Interviewer: A phenylalanine lies on one strand of our target, a DUF3892 domain-containing protein from Clostridium, in a patch rich in aromatic side chains.

The target is: MKNVYDYGIYAVRYDGNDKNNLIQSTKVCFIKDNNVSMPVEFSRDFLIADIEDGNKYYTMYKNNNKWERREIVSIEYIKGNPYVKIRLDGIEGDDLGELPNY

The starting nanobody, numbered sequentially along its chain, is: QVQLVETGGGLVQTGGSLRLSCKASGRIFLIFVVGWFRQAPGKERDFVAKIILSDGSTTYADSVKGRFTISRDNASNMVYLLMNNLKPEDTAVYYCAATPFYGEGQEEEEDYDYWGQGTQVTVSS

Predicted structure:
């Protein structure tokens, strides 16, 4: 199925009670060419499933009042568990870098 | 992954009314814009109306303003086009279309990524 959009994650809420710092939810925009949509909120499970379906997700930062894509987001399996990562470093836990919390 | 199905078209006399329905399925989100377009024989698809699902804001083509009303029911994933005081020049295939909202514009055929199959509206003299 053709993927018309890339996706930008611009904010993240981590579960503060989880020792592995797992994502609770993310704020996500649809990206087409130079256009960035209004945001939608995706849960961790939705995000993992959608990435594994082949949709491309990037972290996205606001710089000088403009959105810039930065790191590609991947799923890394460690001891059989999926983690949402910008760096495949073998470290357990989700990691979306320096995205602001909400 | 968004699927759109229009219903409600048909034959109606000048001055009559019809209500078109657009059922959306799949991954449609409140950040989407849903629009109605129409295509008369031998013409291009022309913008009719749009609604932003998140806040209900609407925009109409000048030719239908005051006669047509676009509305939504987000709970049922439905968008409607109520067409009053129909004229023969309203005869066309009417299409429902959807795409993520990007801030402004989005009144051209090329702005929309998902399309229904269309429903025929025929207004007789």
């Amino acid at each position: 199925m053709k993927n018309v959009y890339d996706y930008g994650i611009y904010a993240v809420r981590y579960d503060g009670n989880d020792k592995n710092n797992l994502i609770q939810s993310t704020k996500v925009c649809f990206i087409k060419d130079n256009n960035v949509s209004m945001p939608v909120e995706f849960s961790r499970d939705f995000l993992i499933a959608d990435i594994e379906d082949g949709n491309k997700y990037y972290t996205m930062y606001k710089n000088n009042n403009k959105w810039e894509r930065r790191e590609i987001v991947s799923i890394e399996y460690i001891k059989g568990n999926p983690y949402v990562k910008i760096r495949l470093d073998g470290i357990e836990g989700d990691d979306l870098g320096e995205l602001p919390n909400y | 992954q968004v699927q759109l199905v229009e219903t409600g078209g048909g034959l109606v006399q000048t001055g009559g009314s019809l209500r078109l329905s657009c059922k959306a399925s799949g991954r449609i989100f409140l950040i989407f814009v849903v629009g109605w377009f129409r295509q008369a024989p031998g013409k291009e698809r022309d913008f009719v109306a749009k609604i932003i699902l998140s806040d209900g804001s609407t925009t109409y083509a000048d030719s239908v303003k005051g006669r047509f009303t676009i509305s939504r029911d987000n709970a049922s994933n439905m968008v409607y086009l109520l067409m009053n005081n129909l004229k023969p020049e309203d005869t066309a295939v009417y299409y429902c279309a959807a795409t993520p909202f990007y801030g402004e514009g989005q009144e051209e055929e090329e702005d929309y990524d998902y399309w229904g199959q269309g429903t025929q509206v025929t207004v007789s003299s």

What kind of evidence are we discussing?

Designer: Every structure and outcome is a computer prediction, with nothing measured. That phenylalanine is the target's F30. The starting nanobody, our first parent, has no reliable docking position.

Interviewer: What happens with P100M, in the binder's CDR3?

Designer: It ranks lower. Methionine frees the backbone from proline's ring, but neither version docks convincingly, so contacts cannot explain the drop.

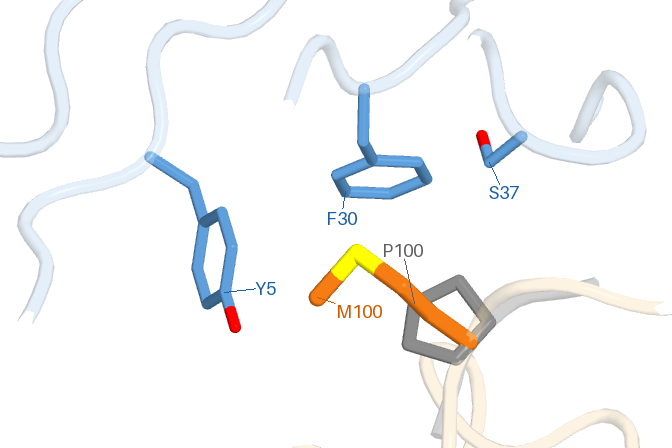
P100M near target Y5, F30 and S37, with the old side chain gray, the new one orange and target residues blue. Each close-up shows one of several predicted models, with close polar atoms joined by dashes; the text counts only contacts that most of the models share.

Interviewer: And P100Y, Y102Q, D113L and Y114M together, all in CDR3?

Designer: The set is predicted to be deleterious. It moves aromatic bulk and removes a charge, yet the placement stays uncertain and no single change can be blamed.

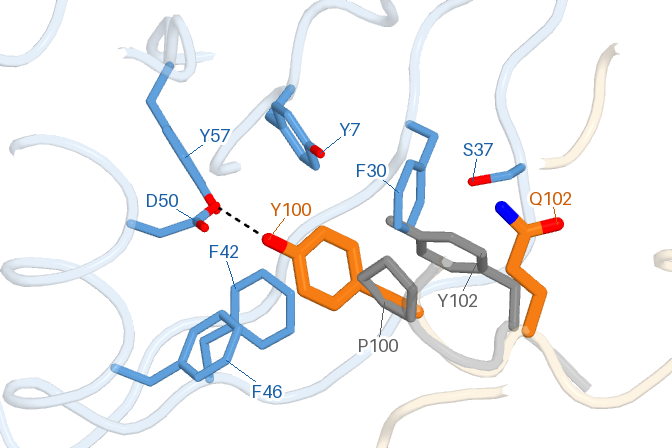
P100Y and Y102Q near target F30, F42 and F46, with the old binder laid onto the new pose.

Interviewer: What about F32D, in CDR1?

Designer: It is predicted to improve binding greatly, and becomes the parent. A credible complex appears, although the binder's D32 only grazes target M38. The aspartate contributes little directly, so perhaps losing the bulky ring lets the loops settle against the target.

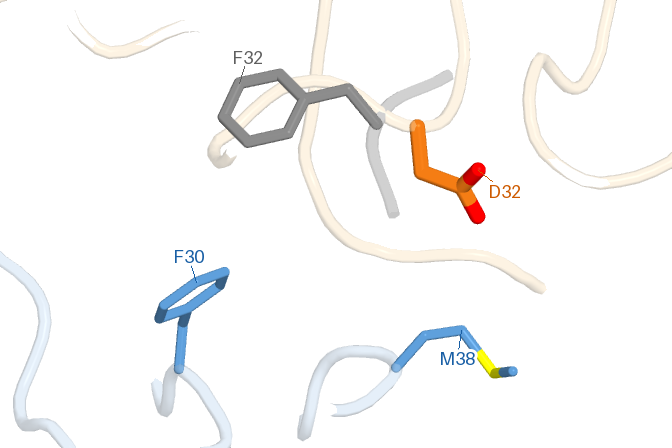
F32D with target F30 and M38.

Interviewer: How does R27H, also in CDR1, compare?

Designer: It ranks far lower. In the parent, R27 hydrogen-bonds to target Y7 and forms a salt bridge with D50, on a helix. Histidine is shorter and mostly uncharged, so it probably cannot serve both partners, and the mutant has no dependable pose.

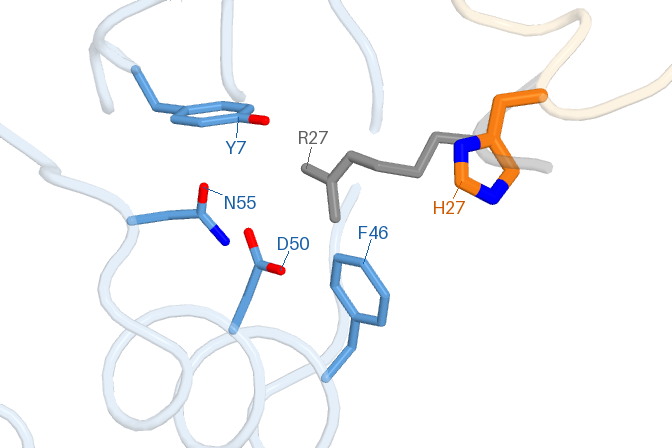
R27H with target Y7, F46, D50 and N55.

Interviewer: And L30W, in the same loop?

Designer: That is predicted to be strongly deleterious. The binder's L30 rests against target Y5 and F30, whereas with tryptophan the docking becomes uncertain. I infer that side-chain shape matters here, and that being hydrophobic is not enough.

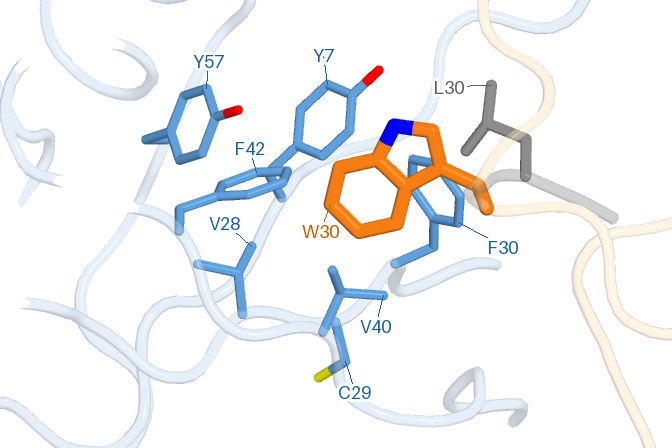
L30W with target Y7, F30, V40 and F42.

Interviewer: What if F29Y and L30F in CDR1 join F101L and Y102D in CDR3?

Designer: The mutant ranks far lower, with no clear placement. The parent's F29 nestles against target F30, F42 and F46, and its F101 lies along Y5, K32, N35, V36 and S37, while Y102 just brushes M38. With L30 also altered, several packing surfaces change at once, and their effects cannot be separated.

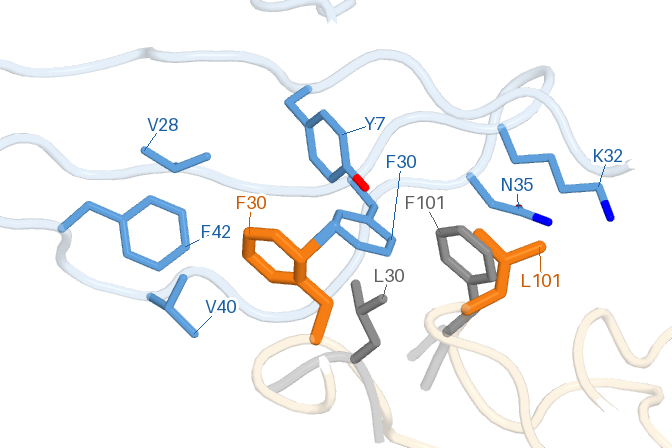
L30F and F101L with target Y7, F30, K32 and N35.

Interviewer: How about R27I, L30F, F101G and Y102F, across the same two loops?

Designer: Together they are predicted to impair binding severely, and no trustworthy complex remains. Isoleucine cannot make R27's polar bonds, and glycine has no side chain to replace F101's ring. Either could matter, as could the other changes.

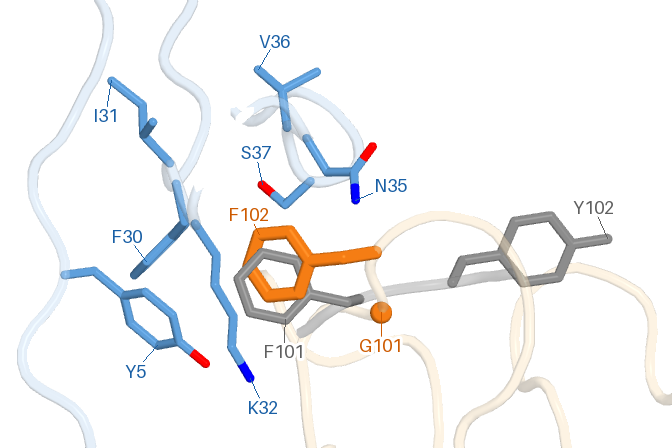
F101G and Y102F with target Y5, F30, K32 and V36.

Interviewer: What does S54H do in CDR2?

Designer: It is predicted to be beneficial, and is carried forward. Serine has no lasting contact, but histidine reaches target M38, whose flexible, sulfur-containing side chain suits a ring. The binder's Y102 now packs against M38 too, and F101 gains target F30 and I31, suggesting a snugger fit overall.

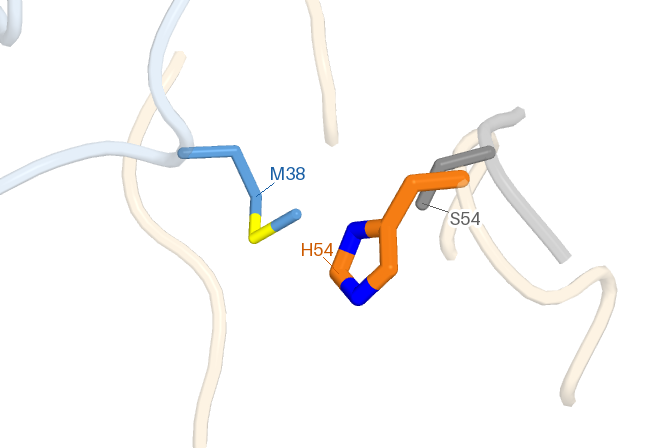
S54H with target M38.

Interviewer: And F29D, in CDR1?

Designer: Predicted binding falls sharply, and the pose becomes unreliable. The binder's F29 sits among the rings of target F30, F42 and F46. Aspartate gives up that packing and offers a charge to a greasy surface, which is probably costly.

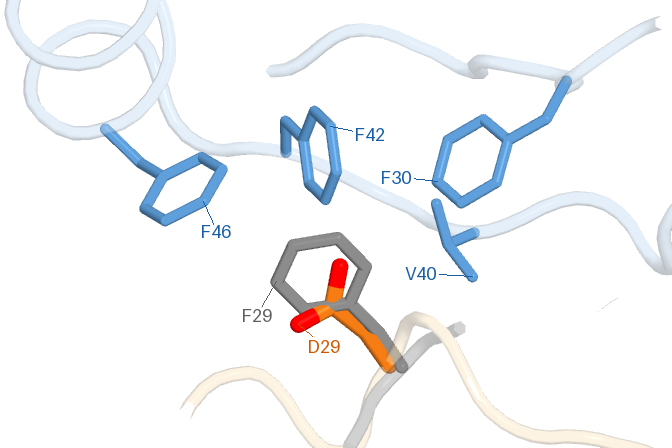
F29D with target F30, V40, F42 and F46.

Interviewer: What comes of G103R, G105D, E107R and Y114M in CDR3?

Designer: This mutant ranks higher and becomes the parent. Position 103 goes from no stable contact to a glancing one with target N35, while 105 and 107 hold none before or after. Y114 packs against target N3 and Y5 and hydrogen-bonds to Y5, whereas methionine only skims Y5. The contacts don't explain the gain. Loop shape or charge may contribute, but no change can be credited alone.

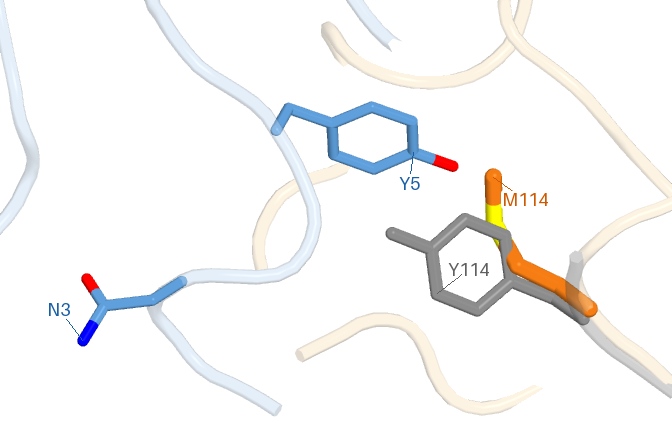
Y114M with target N3 and Y5.

Interviewer: And R27V and F29P in CDR1, with F101P and D113A in CDR3?

Designer: The combination is predicted to be highly deleterious, leaving no convincing pose. It removes R27's polar bonds and the rings of F29 and F101. It also removes D113's hydrogen bond to target Y5 and salt bridge with K32. Any of these losses could contribute.

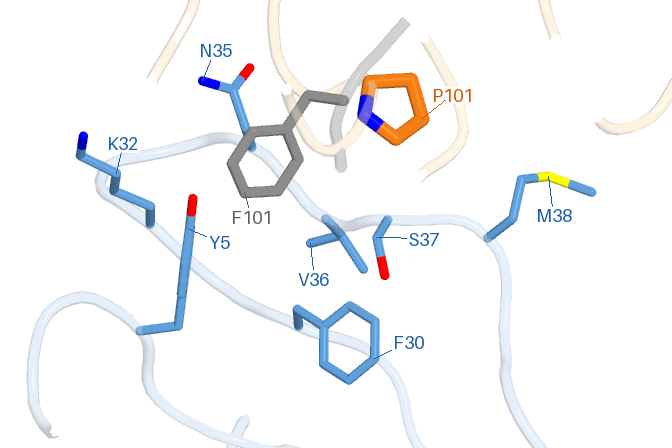
F101P with target Y5, F30, K32 and V36, the mutant laid onto the parent's pose.

Interviewer: Where does L30I, in CDR1, land?

Designer: Far lower than the parent. Isoleucine still meets target Y5 and F30, as leucine does, so the contacts offer no explanation. It branches closer to the backbone, which may disturb the loop or the fit. Like tryptophan, it suggests a position sensitive to shape.

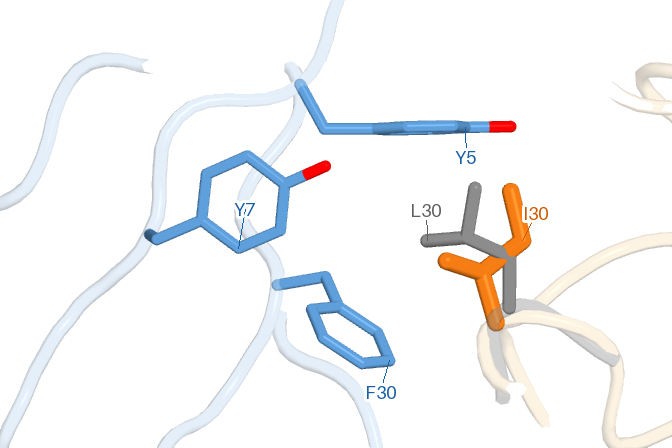
L30I with target Y5, Y7 and F30.

Interviewer: What about R27T, in that same loop?

Designer: It is predicted to impair binding heavily, and the docking is no longer credible. Threonine can hydrogen-bond, but it is short and neutral, so it presumably cannot replace arginine's links to target Y7 and D50.

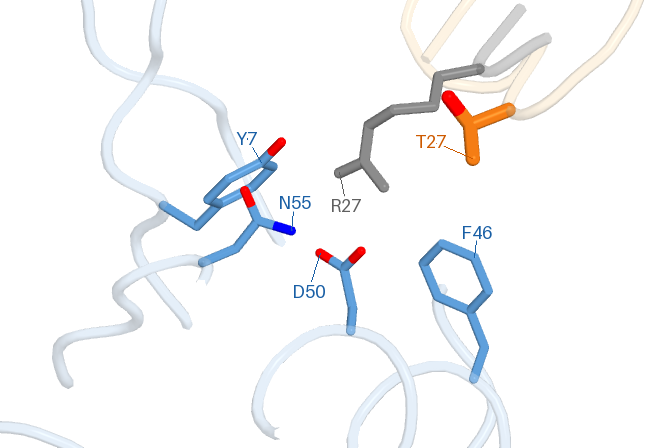
R27T with target Y7, F46, D50 and N55.

Interviewer: And D113N, in CDR3?

Designer: It ranks lower. Asparagine keeps the hydrogen bond to target Y5 but loses the salt bridge with K32, and the binder's F101 slips off target F30. Since the two side chains are similar in size, the negative charge appears to be what helps.

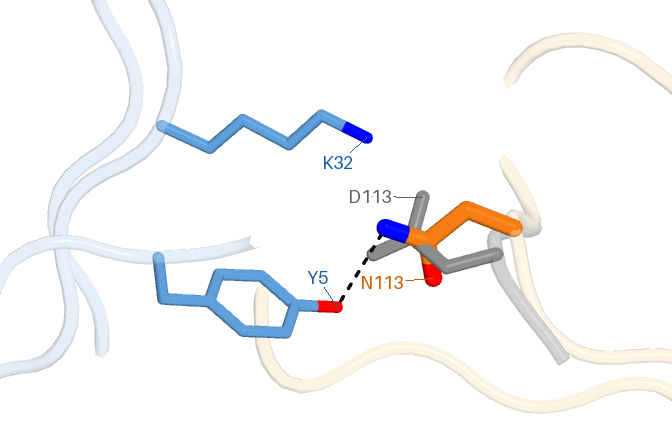
D113N with target Y5 and K32.

Interviewer: How does F101D fare in that loop?

Designer: The predicted loss of binding is large. Phenylalanine spans target Y5, F30, I31, K32 and the loop from N35 to S37. Aspartate makes only faint contact with that loop, and seems too small and polar to cover the rest.

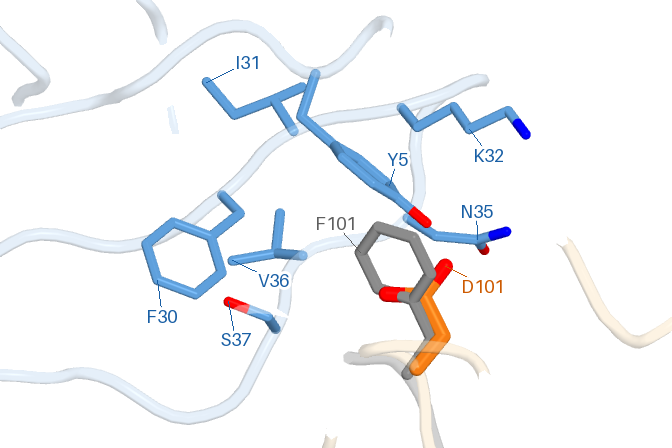
F101D with target Y5, F30, I31, K32 and N35 to S37.

Interviewer: What about R27K, back in CDR1?

Designer: This too ranks far lower. Lysine preserves the salt bridge with target D50 but drops the hydrogen bond to Y7. Positive charge alone therefore looks insufficient, while arginine's broad guanidinium group can engage both partners.

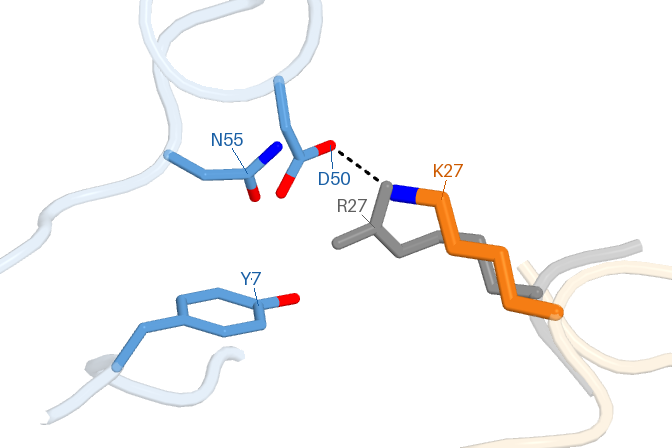
R27K with target Y7, D50 and N55.

Interviewer: And F29P by itself?

Designer: It is predicted to be very deleterious. Proline holds none of phenylalanine's contacts with target F30, F42 and F46. The binder's L30 also loses target Y5, and H54 loses M38, so the ring at 29 may help seat both CDR1 and CDR2.

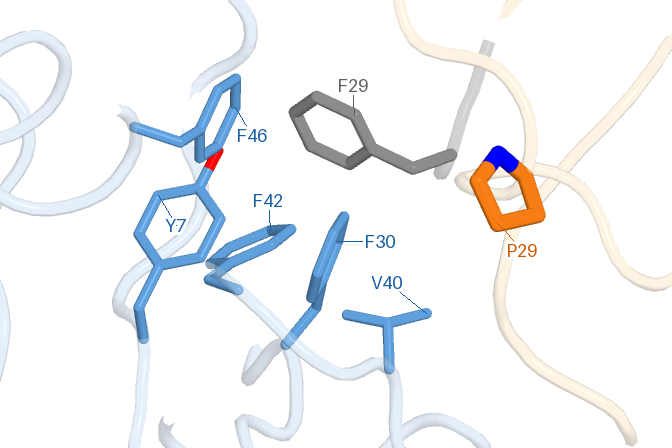
F29P with target F30, V40, F42 and F46.

Interviewer: What does F101L do alone in CDR3?

Designer: It is predicted to impair binding markedly. Leucine retains target Y5, K32 and N35 to S37, but misses F30 and I31. As with aspartate, the likely problem is losing the reach and flat face of the ring.

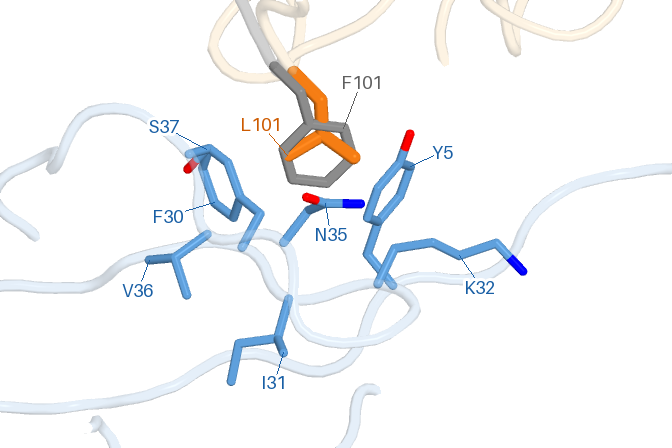
F101L with target Y5, F30, I31, K32 and N35 to S37.

Interviewer: Which design comes out best overall?

Designer: The one carrying F32D, S54H, G103R, G105D, E107R and Y114M. It ranks far higher than the start, though its predicted interface is only moderately confident.

Its sequence is: QVQLVETGGGLVQTGGSLRLSCKASGRIFLIDVVGWFRQAPGKERDFVAKIILHDGSTTYADSVKGRFTISRDNASNMVYLLMNNLKPEDTAVYYCAATPFYREDQREEEDYDMWGQGTQVTVSS

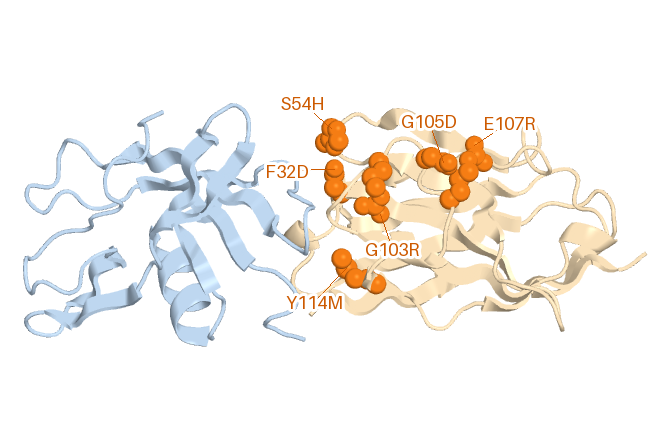
The whole final complex, with the target pale blue, the binder pale orange and side chains that differ from the start as orange spheres.

Interviewer: So what does this target want from a binder?

Designer: The predictions favor hydrophobic packing around target F30, supported by specific polar bonds. On the binder, that means phenylalanine at 29 against target F30, F42 and F46, leucine at 30 against Y5 and F30, and phenylalanine at 101 stretching from Y5 and F30 to the N35 to S37 loop. Arginine at 27 pairs with target Y7 and D50, and aspartate at 113 with Y5 and K32. Histidine at 54 adds packing on target M38, proline at 100 rests on Y5, and aspartate is preferred to phenylalanine at 32.

The predictions argue against replacing the rings at 29 and 101 with smaller or charged side chains, reshaping the leucine at 30, or removing the charge at 113. Even leucine to isoleucine at 30 and arginine to lysine at 27 carry large predicted costs, so chemical resemblance is a poor guide at these positions.